User: The binder covers a surface of the target, a metal-binding protein, made of one helix and neighboring loops.

Target: MSKLPHIKKPCRDCPFRKDTLKGWLGEERMTEILAADSFVCHKKTYMQCAGHMLINDAANGFVRLAGRLGIELDLSGKEHVFESRDACIAHHKH

Starting minibinder: DEGEEDGESPEEMLEAMEELLAFLASRVSSADEETIRDLANFVANNGGQVLANFAREHRETMSPSQMRRFKRIQRRHIELILEARRLLQ

A model of the two together, with the target as the first chain:
Amino acid sequence: MSKLPHIKKPCRDCPFRKDTLKGWLGEERMTEILAADSFVCHKKTYMQCAGHMLINDAANGFVRLAGRLGIELDLSGKEHVFESRDACIAHHKH
Amino acid sequence: DEGEEDGESPEEMLEAMEELLAFLASRVSSADEETIRDLANFVANNGGQVLANFAREHRETMSPSQMRRFKRIQRRHIELILEARRLLQ
Repeated sequence: MSKLPHIKKPCRDCPFRKDTLKGWLGEERMTEILAADSFVCHKKTYMQCAGHMLINDAANGFVRLAGRLGIELDLSGKEHVFESRDACIAHHKH
Repeated sequence: DEGEEDGESPEEMLEAMEELLAFLASRVSSADEETIRDLANFVANNGGQVLANFAREHRETMSPSQMRRFKRIQRRHIELILEARRLLQ
């Protein structure tokens, strides 16, 4: 069975989590991150970030590819991430 | 130290990259155009980042055999991109 190089749930220090430090990365940086086609884990820089996949869904290129190929990513922890890109950016602005 | 995803030895990661590229290569020739396009974009953009990050993190600690394995993976990565682009012509 193929193993995809991705994290399955947001890390404890994930910048996409609602409980992350307010103002951590700033508005400009977070906007750039969220606009990127995909994002590797900030702790394991060779694996796909679960938080980015959860918040961006089909806008994430890895999510799209997995869907095209019929591969289940088995993501969990969606309740821990911001429901929208704007909410996430606003959290990092302050 | 950071959970189940911490089982990321260089050997395990090299195996995962080999398996992913082999899987994608096995699907590319029979896939529809939209799948080939998404595959090419992901492999070119994200796969390149993943390989570069792996090299940066492990360059100083990879054994010669791990380095040869990694070089083969880099070749397979390039070959997959070229095959996908050819199929999209």

How do they meet?

Advisor: The binder's second helix lies against the target's helix and the loop around Ser38, while its first helix reaches the target's N-terminal stretch and Tyr46. All structures and binding effects here are predictions, not experimental findings.

User: Call the best design so far the template. How does E8Q/L20M rate?

Advisor: Beneficial, the predictions say, so it becomes the template. In the binder's opening loop, Glu8 hydrogen-bonds to target Tyr46; Gln8 instead bonds to the Lys43 backbone and rests against Lys44 and Tyr46. In the first helix, Met20 keeps leucine's contact with target Pro5 but not Leu4. Neither mutation can take sole credit.

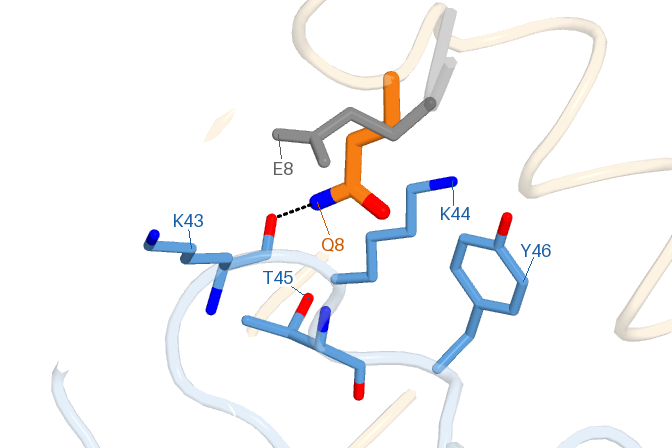
E8Q near target Lys43 to Tyr46, with the old binder overlaid on the new pose: old side chain gray, new orange, target residues blue. These views use one predicted model apiece and draw its polar contacts as dashes; the description keeps to bonds found in a majority of the models.

User: Does R27V/L39M represent an improvement?

Advisor: No, a predicted regression. Binder Arg27 touches target Leu69 and bonds to its backbone, while binder Leu39 sits against target Leu65. Both replacements only graze these leucines, which probably loosens the fit.

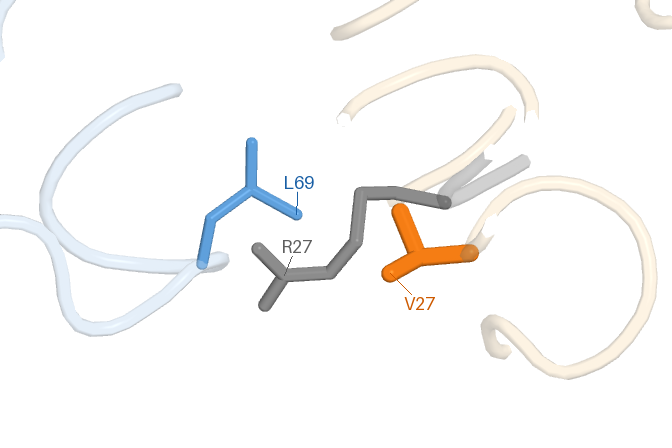
R27V beside target Leu69.

User: Is M20A an upgrade?

Advisor: More of a sidegrade in the models, so Met20 stays. Alanine gives up target Pro5 and only brushes Lys3 and Leu4. Binder Leu24 now meets target Leu4, perhaps compensating.

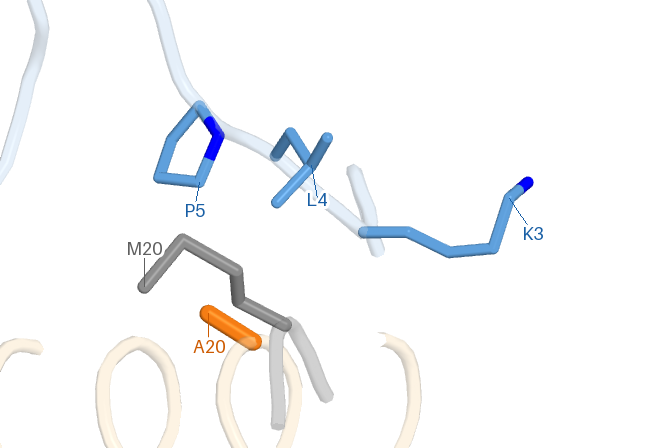
M20A beside target Lys3, Leu4 and Pro5.

User: Is the binder improved by D1G/F42I?

Advisor: It appears so computationally, and both mutations enter the template. Binder Asp1 has no steady partner, and Gly1 scarcely reaches target Arg12. In the second helix, Ile42 keeps phenylalanine's contacts with target Phe62 and Leu65, trading Gln48 for Gly61. These contacts don't reveal which mutation helps.

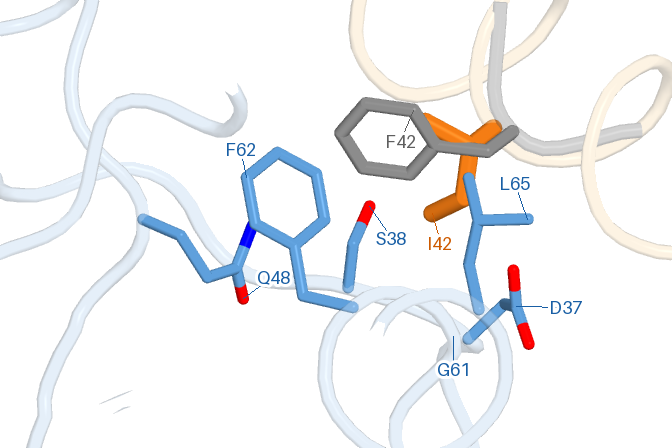
F42I among target Gln48, Gly61, Phe62 and Leu65.

User: Does Q8Y/M13I reduce binding?

Advisor: Yes, predicted binding falls. Tyr8 lies against target Tyr46 and Met47 but lacks the hydrogen bonds Gln8 makes to Thr45 in this template. Ile13 touches target Tyr46 as methionine does, yet binder Glu12 and Ala16 lose hold of that ring. The lost polar contacts may be the cost.

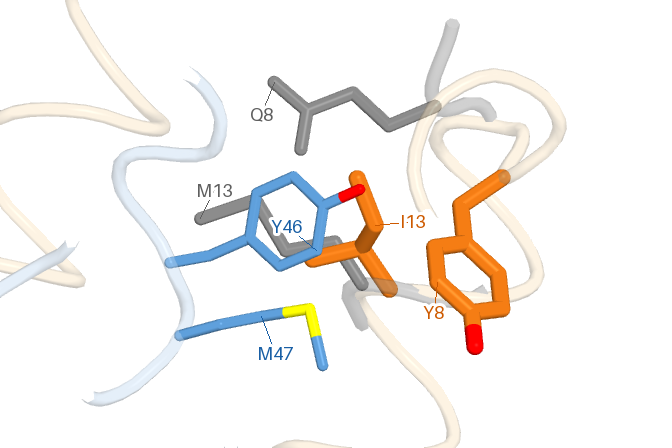
Q8Y/M13I near target Tyr46 and Met47, with the old binder overlaid on the new pose.

User: Does I42Q/N46V enhance binding?

Advisor: No, modelled binding drops sharply, with no reliable placement of the binder. In the template, Ile42 covers target Phe62 and Leu65, and Asn46 hydrogen-bonds to target Gln48. The variant puts an amide on a hydrophobic patch and removes one from a polar site; either could hurt.

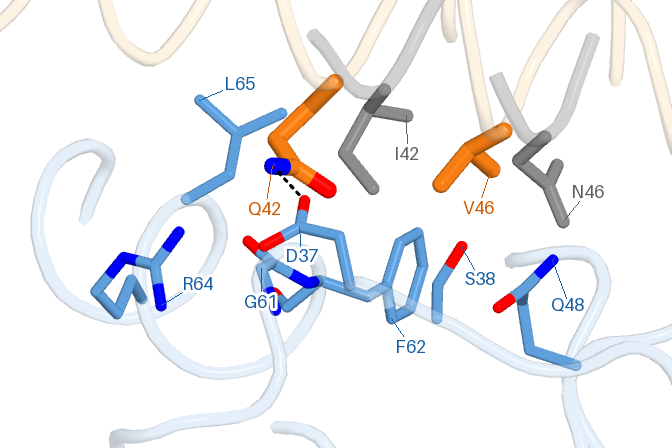
I42Q/N46V among target Gln48, Phe62 and Leu65.

User: How does E19Q/F23V rate?

Advisor: Very harmful, by prediction, and the complex becomes uncertain. Binder Glu19 hardly reaches target Met1, whereas Phe23 spans target Lys3, Leu69 and Ile71. Losing that large ring is the likelier cause, though it isn't tested alone.

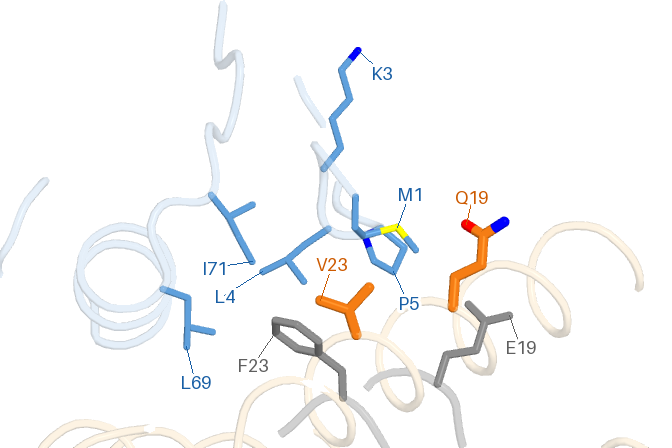
E19Q/F23V near target Met1, Lys3, Leu69 and Ile71.

User: Is E34A/N46S an improvement?

Advisor: No, a large computed regression. Ala34 loses glutamate's salt bridge to target Arg68. Ser46 still hydrogen-bonds to target Gln48 and adds Ser38, but leaves Phe62. Bonds to target Thr45 and Tyr46 also vanish, so the missing charge may be only part of the explanation.

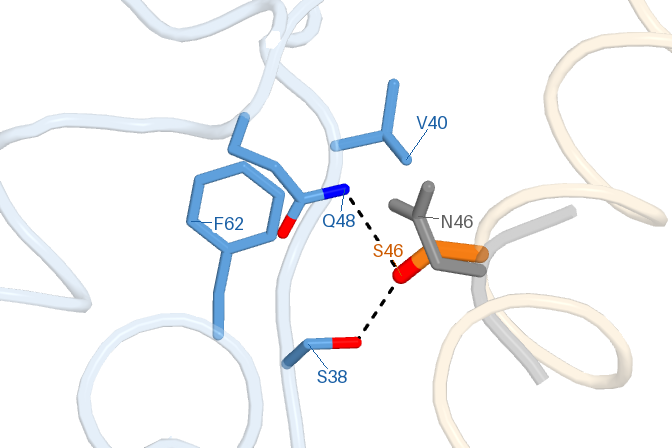
N46S near target Ser38, Gln48 and Phe62.

User: Is D38A an upgrade?

Advisor: No, a steep predicted downgrade, without a trustworthy pose. Asp38, on the binder's second helix, forms salt bridges with target Arg64 and Arg68. Alanine presumably leaves both charges without that partner.

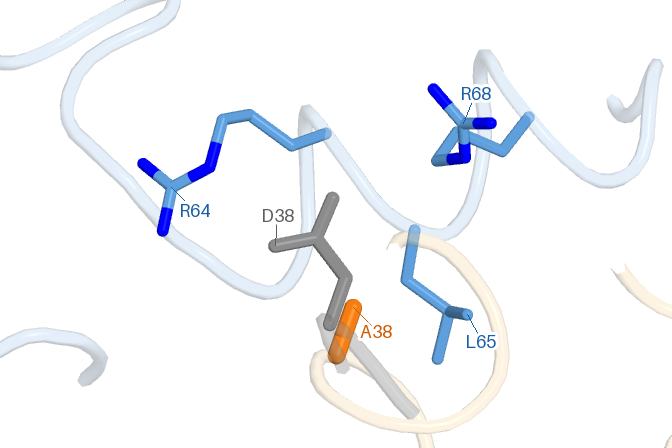
D38A beside target Arg64, Leu65 and Arg68.

User: Is the binder improved by D38P?

Advisor: It appears not; expected binding worsens greatly, and no clear docking emerges. Proline removes the same carboxylate and, lacking a backbone amide hydrogen, may also distort the helix.

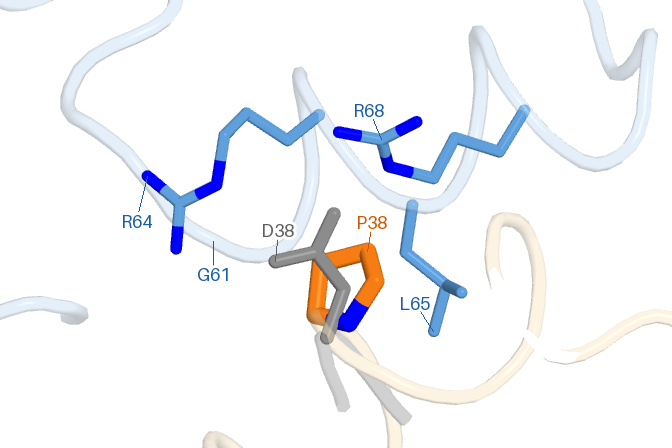
D38P laid onto the template's pose, near target Arg64 and Arg68.

User: Does R27P/I42L reduce binding?

Advisor: Yes, severely in the models, leaving the arrangement unresolved. Binder Arg27 only skims target Leu69 here, but proline could disrupt the first helix. Leucine branches differently from Ile42 and might fit target Phe62 and Leu65 less well. The effects can't be separated.

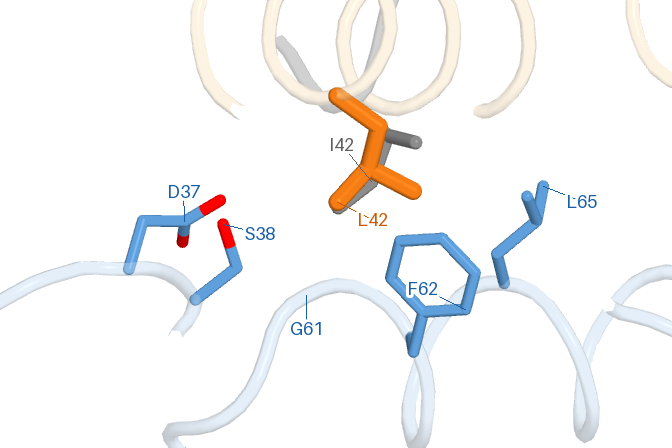
I42L among target Gly61, Phe62 and Leu65.

User: Does N53D enhance binding?

Advisor: No, it greatly reduces predicted binding, and no dependable pose remains. Asn53, on the binder's second helix, makes only glancing contact with target Val40 and Thr45, which doesn't explain so large a loss. A charge may be costly to shield from water there.

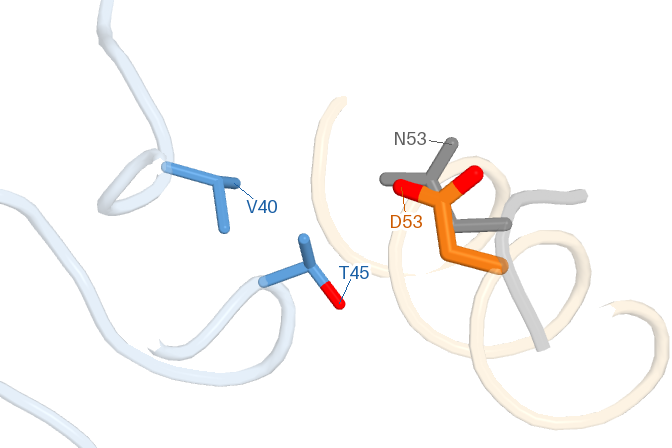
N53D beside target Val40 and Thr45.

User: How does G1Y/T35F rate?

Advisor: Strongly harmful, as modelled, with the binder's position in doubt. Gly1 is peripheral, while binder Thr35 nestles against target Arg68 and Leu69. A phenyl ring may be too bulky there, although Tyr1 could contribute.

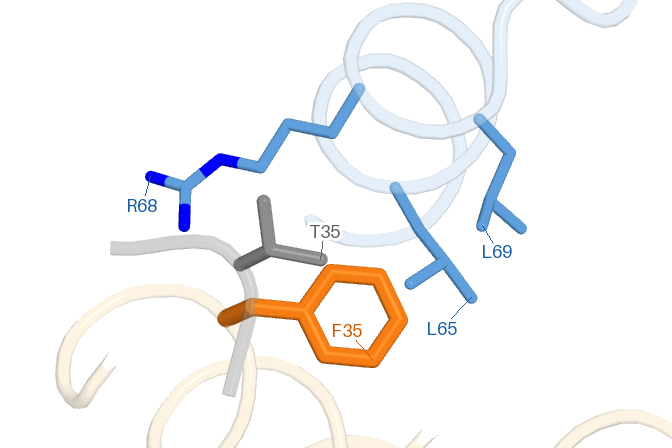
T35F near target Leu65, Arg68 and Leu69.

User: Does M20L represent an improvement?

Advisor: No, a major predicted regression. The restored leucine touches target Leu4 instead of Pro5, and the binder shifts, losing hydrogen bonds to target Thr45 and Tyr46. Since alanine is tolerated in an earlier template, leucine's branched bulk seems a likelier problem than the lost Pro5 contact.

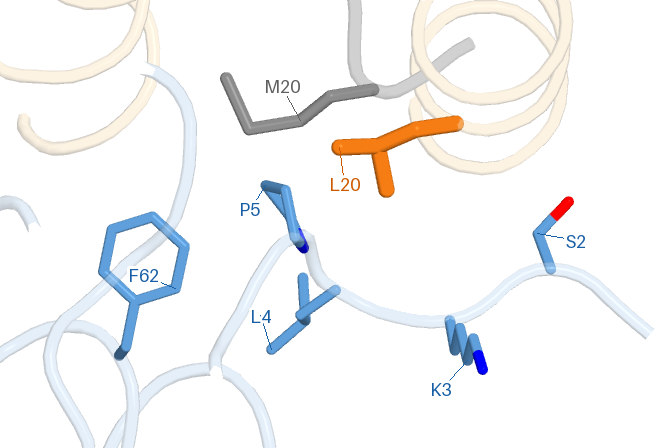
M20L near target Leu4 and Pro5.

User: Is M13H/Q49Y an upgrade?

Advisor: No, a heavy computed downgrade, yielding no convincing complex. Binder Met13 leans on target Tyr46, and binder Gln49 on target Val40. Both flexible chains become rigid rings, and either might fit poorly.

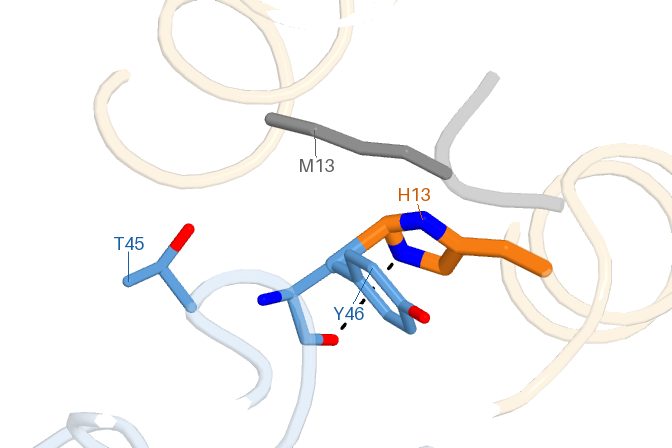
M13H beside target Thr45 and Tyr46.

User: Is the binder improved by I42F?

Advisor: It appears so in the predictions, and this becomes the template. Phe42 keeps target Phe62 and Leu65 and reaches Gln48 instead of Gly61, while binder Asn45 gains contacts with target Asp37 and Ser38. The aromatic ring probably fills this site better, suggesting that D1G/F42I gains through Gly1.

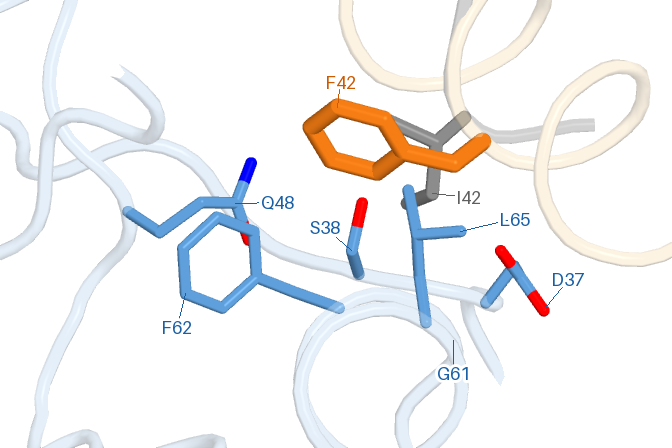
I42F among target Asp37, Ser38, Gln48, Phe62 and Leu65.

User: Does M20H/D38N reduce binding?

Advisor: Yes, predicted binding falls steeply, and the pose is unreliable. Asparagine resembles Asp38 in shape but cannot form salt bridges with target Arg64 and Arg68, consistent with the other losses at this position. Histidine replacing Met20 beside target Pro5 may also hurt.

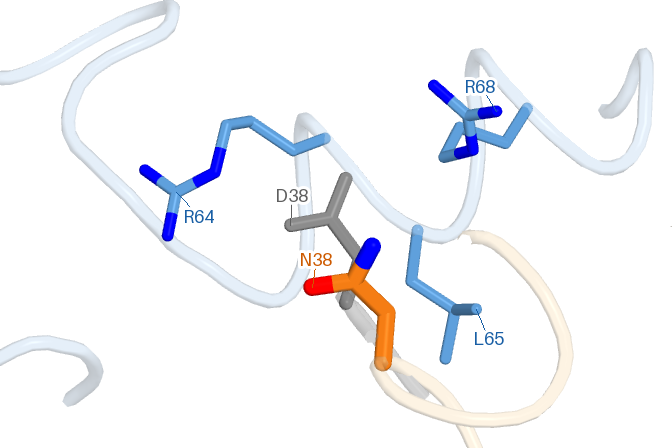
D38N beside target Arg64, Leu65 and Arg68.

User: Which design comes out best, and what does this target want?

Advisor: The D1G/E8Q/L20M variant, which has a confidently modelled interface and is predicted to bind far better than the start.

Its sequence: GEGEEDGQSPEEMLEAMEEMLAFLASRVSSADEETIRDLANFVANNGGQVLANFAREHRETMSPSQMRRFKRIQRRHIELILEARRLLQ

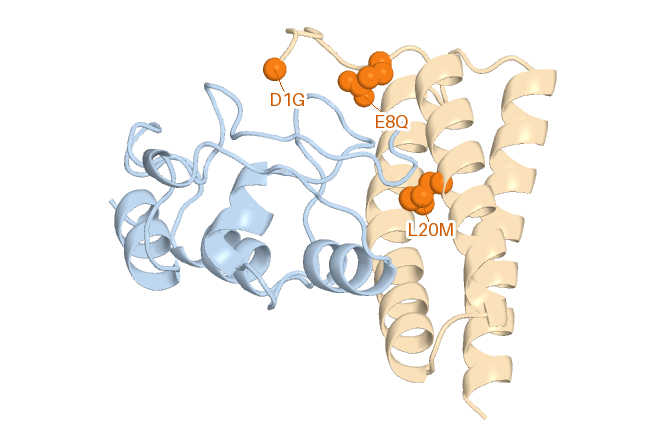
The whole final complex, target pale blue and binder pale orange, with side chains that differ from the start as orange spheres.

On the binder's second helix, the predictions favor a negative charge at Asp38, facing target Arg64 and Arg68, an aromatic Phe42 against target Phe62 and Leu65, and a neutral Asn53 by target Thr45. On the first helix, they favor flexible Met20 near target Pro5, with alanine tolerated. Gly1 also seems preferred, though contacts don't explain why.

Paired mutations give less direct support to binder Gln8 bonding with the target loop around Thr45, a large hydrophobic Phe23, an acidic Glu34, a small Thr35 and a hydrogen-bonding Asn46. The predictions argue against removing the charge at binder position 38, adding a negative one at 53 or placing leucine at 20, and more tentatively against helical prolines and new rings at snug contacts.